A nanobody against a protein tyrosine phosphatase domain

A surface that mixes charged and nonpolar side chains sets a binder two tasks at once: it must cover the nonpolar groups closely, and it must supply partners for the charges it screens from water. The site considered here, on a tyrosine-specific protein phosphatase domain-containing protein from unclassified Acidobacteriota, posed this problem, with phenylalanines and alanines lying among arginines and glutamates. All structures and effects described here were predicted by a model and have not been verified by experiment.

Target sequence: MSFDRVTELVWVGSRVASRDDYRRLCAQGIRACVDMKQEGADPWAFEAFLWLPTPDHEPPTEIHLRLGVAFLRECEAEGLPVFVTCQAGVGRSPTLVLAHLLSGRFREAGVQTALEFLRARRPLVRPSPGQIEAARRAASGLGETSPSLDPVAPGTS

Starting nanobody: QVQLVESGGGLVQAGGSLRLSCAVSGRIDSNYFMGWFRQAPGKEREFVAGITLRSGRTYVADSAKGRFTISRDNAKNSVYLQMDSLKPEDTALYYCAAARNVPVSRISDVLFYDYWGQGTQVTVSS

Residues are numbered sequentially along each chain, not by an antibody convention. The starting nanobody met the target mainly through its third hypervariable loop, CDR3. This lay against a target helix bearing Thr113, Glu116, Phe117, Ala120 and Arg121, a loop bearing Arg105 and Phe106, and the N-terminal stretch from Arg5 to Glu8. Each variant was made from, and compared with, the best design up to that point, called the current lead.

1. The substitution F112M replaced a CDR3 phenylalanine that rested against target Thr113, Glu116 and Phe117 and made a backbone hydrogen bond to Arg121. The variant was a far poorer predicted binder and was discarded. It could not be placed reliably on the target. Methionine is nonpolar too, but its flexible chain probably could not reproduce the broad face of the ring.

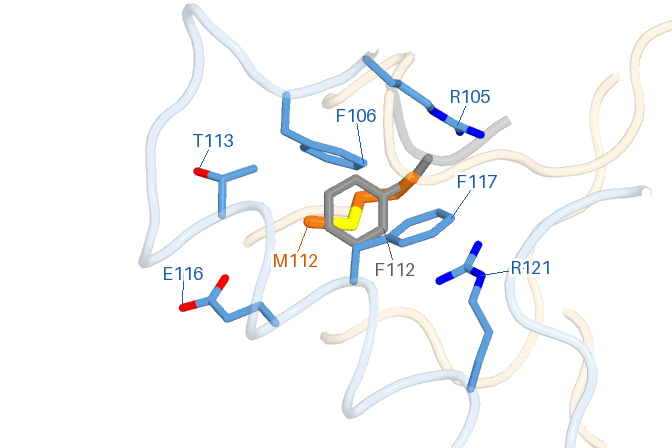
F112M near target Thr113, Glu116, Phe117 and Arg121, with the old side chain in gray, the new one in orange and target residues in blue. Dashes in these pictures mark polar contacts in a single prediction; the text follows the consensus of the predictions, so the two can differ.

2. R106L, F112L and D114Y were made together in CDR3. Besides Phe112 and its contacts with the helix, they changed binder Arg106 and Asp114, which formed salt bridges with target Glu116 and Arg121, respectively. The modelled interaction became much weaker, and the starting design stayed in place. No dependable structure emerged. Removing two charge pairs and the phenylalanine ring could explain this, although the cost could not be divided among them.

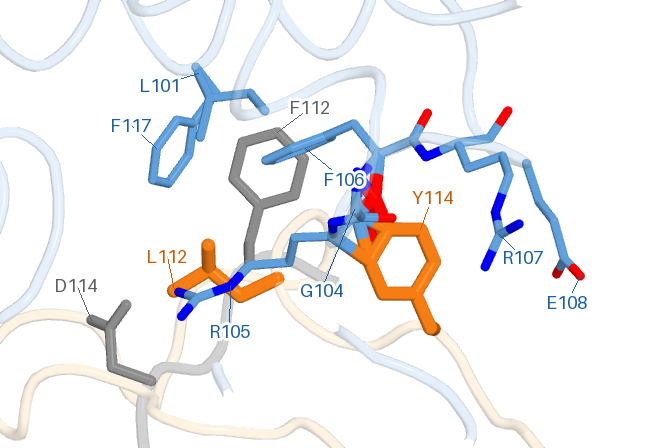
F112L and D114Y, with target residues including Arg105, Phe106 and Phe117.

3. R106E reversed the charge of the binder arginine that lay along target Glu116 and paired with it. The result was a much poorer predicted binder, which was set aside. Its position on the target was uncertain, but the likely cause was that an attraction had become a repulsion between two carboxylates.

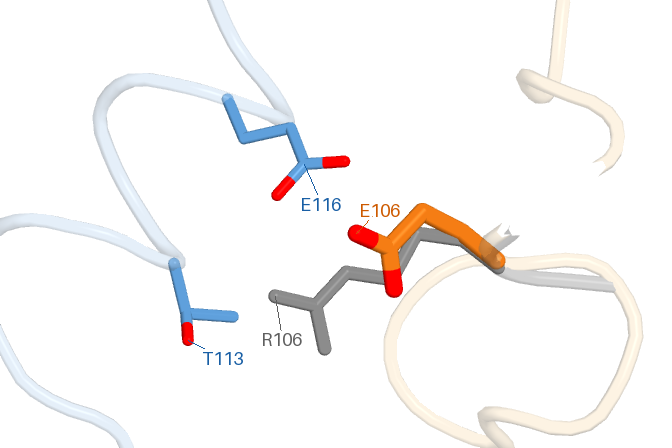
R106E beside target Thr113 and Glu116, with the variant superimposed on the earlier design's pose.

4. P103E, L111Y and Y115G altered three parts of CDR3. Pro103 had touched target Ala120, Leu111 had met target Phe106 while hydrogen bonding through its backbone to Arg105, and Tyr115 had both lain against and hydrogen bonded to target Glu8. The modelled interaction weakened greatly, so none was kept. No trustworthy contacts could be read. A charge beside the alanine, crowding at the phenylalanine or loss of the tyrosine ring might each have contributed.

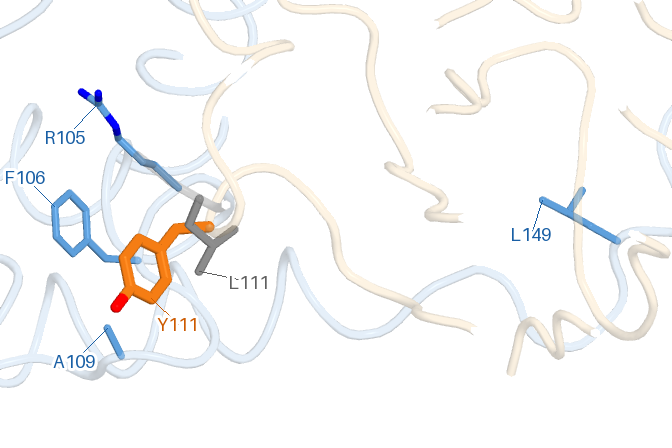
L111Y with target Arg105, Phe106, Ala109 and Leu149.

5. R106N and Y113W changed the CDR3 partner of target Glu116 and a CDR3 tyrosine whose backbone hydrogen bonded to target Arg105. This variant was a far poorer predicted binder and was dropped. The model found no convincing arrangement for it. Short, neutral asparagine cannot form a salt bridge, which may have mattered, but the bulkier tryptophan could also have been responsible.

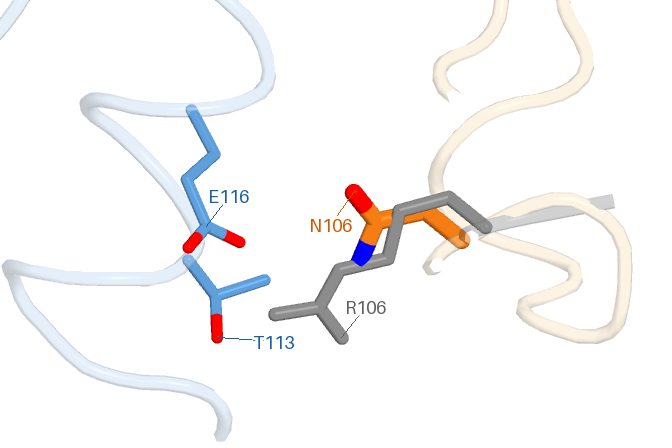
R106N beside target Thr113 and Glu116.

6. R100W replaced a CDR3 arginine that made a backbone hydrogen bond to target Arg121 and sat near the like charge of target Arg5. The modelled interaction became stronger, and this variant became the current lead. Trp100 kept the backbone bond, lay against target Arg5, Val6, Thr7 and Arg121, and hydrogen bonded to the backbone of Arg5. The indole probably helped by removing repulsion while offering a flat surface to the two arginines.

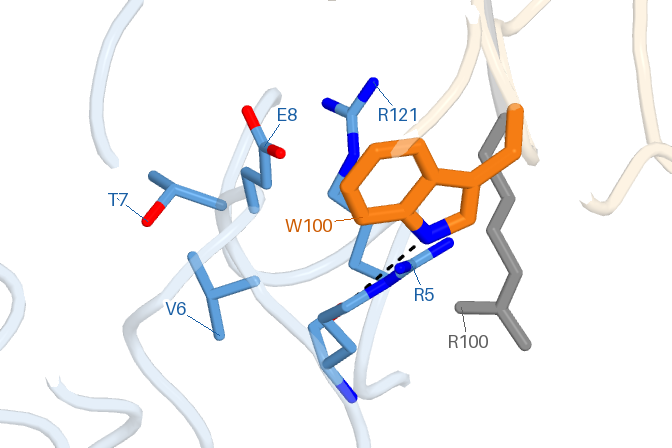
R100W among target Arg5, Val6, Thr7, Glu8 and Arg121.

7. W100I put a branched aliphatic side chain where tryptophan had spanned the target's N-terminal stretch and Arg121. The variant was a poorer predicted binder, so Trp100 stayed. Ile100 still touched target Arg5, Thr7 and Arg121 but lacked the Val6 contact and the tryptophan's hydrogen bonds, although binder Asn101 gained a bond to the backbone of target Ala120. Since isoleucine is also uncharged, the indole apparently offered more than relief from repulsion.

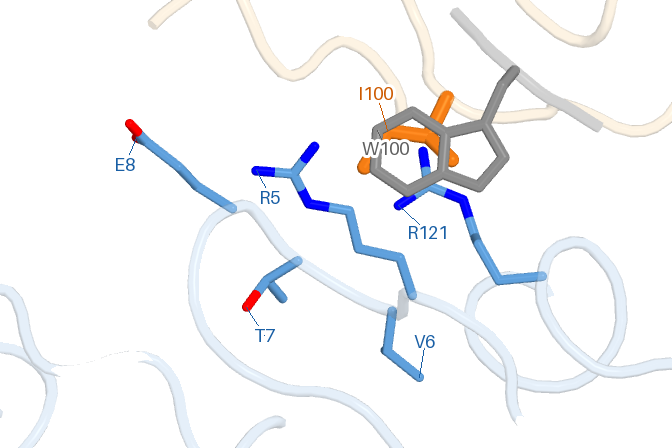
W100I among target Arg5, Val6, Thr7, Glu8 and Arg121.

8. D109E and Y115N changed a CDR3 aspartate that grazed target Thr113 and the tyrosine resting on target Glu8. The modelled interaction was much weaker, and both were rejected. Glu109 found no lasting partner, while Asn115 hydrogen bonded to Glu8, which binder Gln1 now also lay against. Binder Trp100 lost its bond to target Arg5 and its contact with Thr7, and binder Phe112 lost contact with Glu116. Removing the tyrosine ring may have loosened the wider interface, although neither substitution was tested alone.

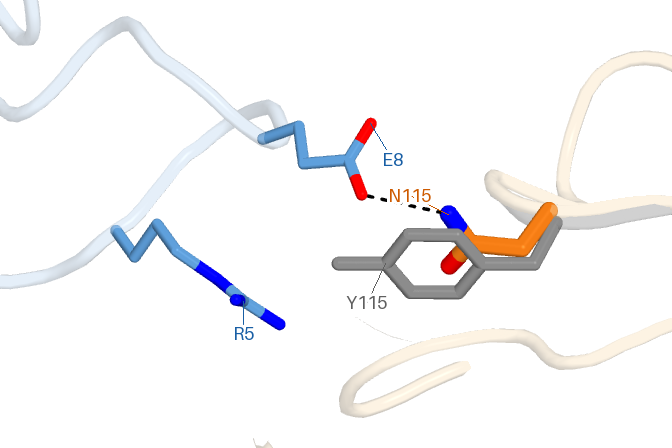
Y115N beside target Arg5 and Glu8.

9. F112S and Y113N put small polar residues in place of adjacent CDR3 aromatics, the first seated on the target helix and the second bonded through its backbone to target Arg105. A far poorer predicted binder resulted, leaving the current lead unchanged. The complex could not be modelled with confidence. Serine would cover little of the helix, and losing the second ring may have added to the cost.

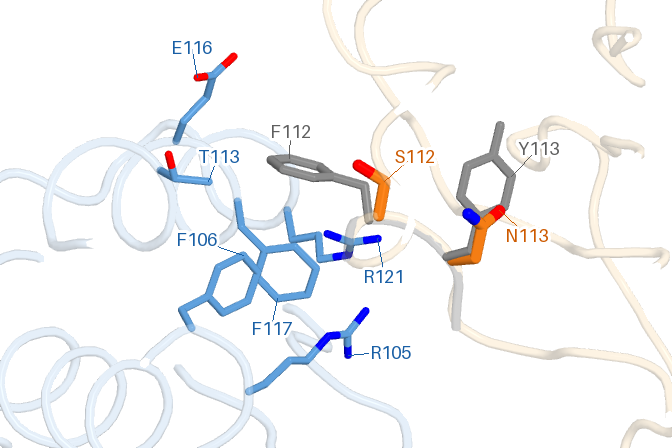
F112S and Y113N superimposed on the earlier design's pose, near target Arg105, Phe117 and Arg121.

10. T52S removed a methyl group from a CDR2 residue that had no persistent contact with the target. The modelled interaction was about as strong as before, and the substitution was not adopted. Ser52 likewise had no partner. Binder Trp100 lost its bond to the target Arg5 backbone and its contact with Thr7, suggesting that these particular contacts were dispensable.

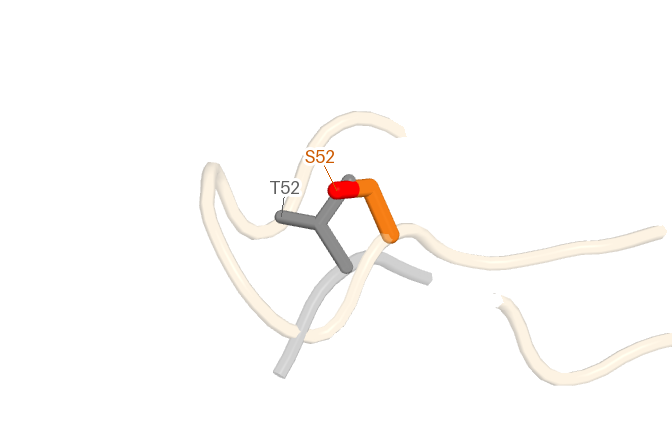
T52S, with no target residue near enough to be drawn.

11. V110T exchanged a CDR3 valine, which made no regular target contact, for a polar residue of similar shape. The variant was an essentially equal predicted binder, and the current lead was retained. Thr110 did not engage the target either, and binder Phe112 lost its contact with target Glu116. The position seemed to tolerate a hydroxyl group.

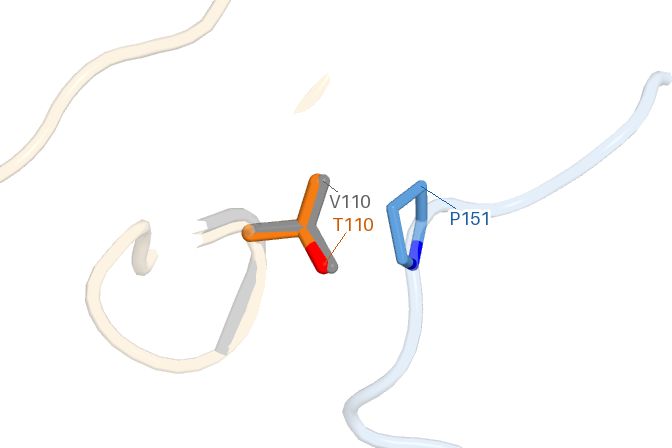
V110T near target Pro151, with the old binder superimposed on the new pose.

12. D109E was next combined with F112P, changing the binder aspartate at the edge of target Thr113 and the phenylalanine on the helix. The modelled interaction weakened sharply, and the pair was discarded. No reliable placement was found. Proline lacks the aromatic face and constrains the backbone, so it may have distorted CDR3, but a contribution from Glu109 could not be excluded.

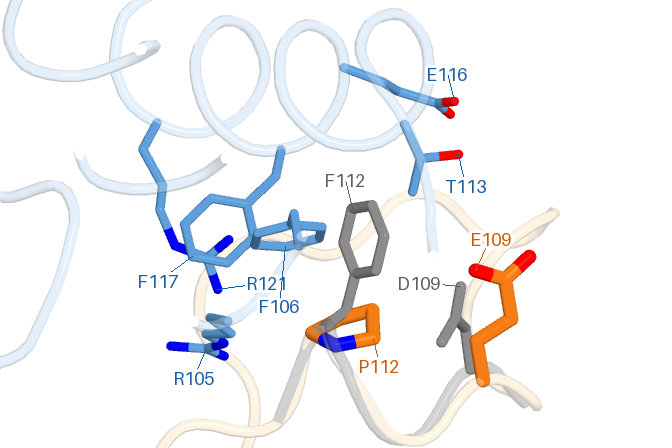
F112P and D109E superimposed on the earlier design's pose, near target Thr113, Glu116, Phe117 and Arg121.

13. Y113H changed only the binder tyrosine whose backbone bonded to target Arg105. This was a much poorer predicted binder and was not kept. Its binding geometry was unresolved, and the earlier contacts did not explain the loss, since histidine can make the same backbone bond. The tyrosine side chain may have supported the shape of CDR3.

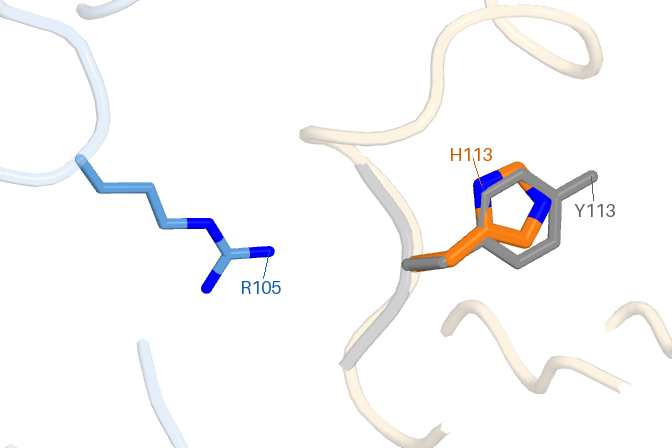
Y113H beside target Arg105, with the variant superimposed on the earlier design's pose.

14. S55T and R57S in CDR2 were combined with V110T in CDR3, all at positions without sustained target contact. The modelled interaction grew stronger, and all three passed into the current lead. None of the new residues engaged the target, so contacts did not account for the gain. Because V110T alone had made little difference, the CDR2 pair or the combination was probably responsible, perhaps by reducing positive charge on a binder facing several arginines.

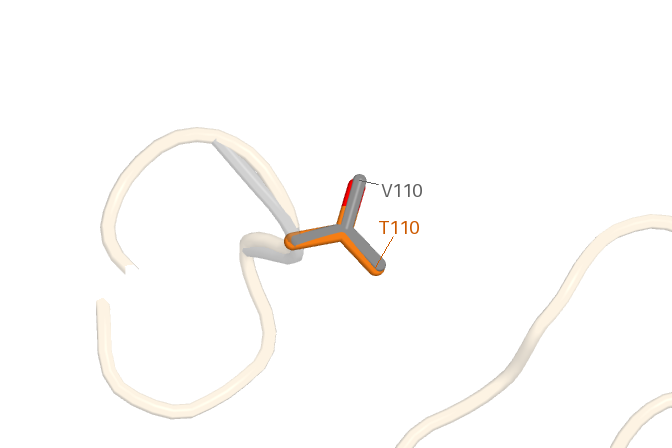
V110T, with no target residue within drawing distance.

15. F33A and N101G shortened a CDR1 residue with no stable target contact and a CDR3 residue that only brushed target Ala120 and Arg121. The variant was a better predicted binder and became the current lead. Ala33 had no target partner and Gly101 touched the same residues just as lightly, leaving the gain unexplained by contacts. Smaller residues may have let CDR3 settle more easily, but their effects were not separated.

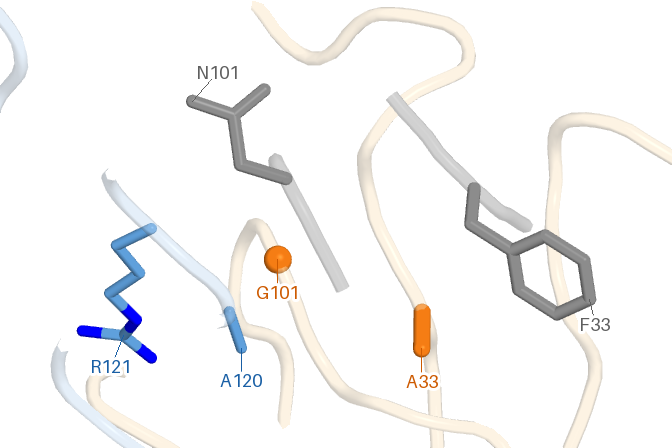
N101G and F33A, with target Ala120 and Arg121.

16. G101V and F112W enlarged the binder glycine beside target Ala120 and Arg121 and the binder ring on target Thr113, Glu116 and Phe117. The modelled interaction became weaker, and neither was kept. Val101 made a backbone hydrogen bond to Arg121. Trp112 kept its own backbone bond and its contacts with Glu116 and Phe117, but touched Ala120 instead of Thr113. Meanwhile, binder Pro103 and Arg106 no longer fitted against Ala120 and Glu116, respectively. The larger ring may have displaced its neighbours, or valine may have restricted the loop.

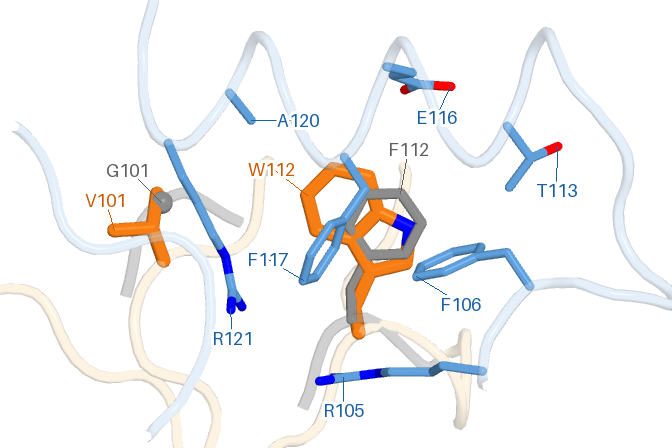
F112W and G101V near target Thr113, Glu116, Phe117, Ala120 and Arg121.

The best design overall was variant 15, which carried F33A, S55T, R57S, R100W, N101G and V110T. It was a far better predicted binder than the starting nanobody, and its interface was modelled with confidence.

Final sequence: QVQLVESGGGLVQAGGSLRLSCAVSGRIDSNYAMGWFRQAPGKEREFVAGITLRTGSTYVADSAKGRFTISRDNAKNSVYLQMDSLKPEDTALYYCAAAWGVPVSRISDTLFYDYWGQGTQVTVSS

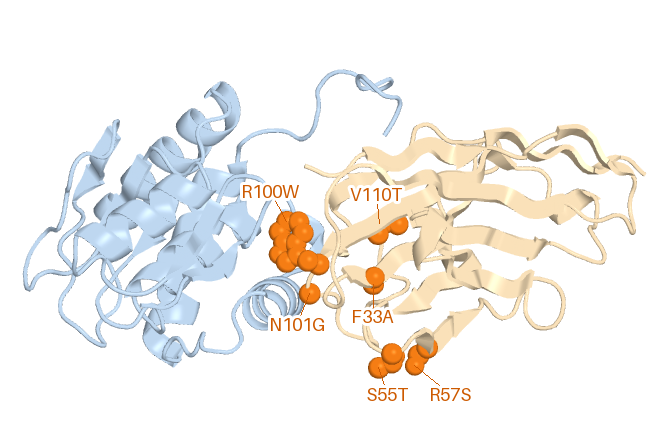
The whole final complex, with the target in pale blue, the binder in pale orange and side chains that differ from the start as orange spheres.

For this target, the predictions favor a CDR3 that combines aromatic surfaces with matched charges. Binder position 100 is best served by tryptophan, rather than arginine or isoleucine, against target Arg5, Thr7 and Arg121. Position 112 favors phenylalanine on target Thr113, Glu116 and Phe117; every variant that replaced it was a poorer predicted binder, although only methionine was tested alone. Binder Arg106 supplies a positive partner for target Glu116, and binder Asp114 a negative one for target Arg105 and Arg121. Around these, binder Pro103, Leu111 and Tyr115 cover target Ala120, Phe106 and Glu8, respectively, while Ser105 and Tyr115 add hydrogen bonds.

The predictions also favor keeping binder Tyr113 and adopting the grouped substitutions at positions 55, 57 and 110 and at 33 and 101, though direct contacts explain none of these preferences. They argue against placing like charges beside target Arg5 or Glu116, and against exchanging the aromatic residues at this interface for smaller or more flexible ones.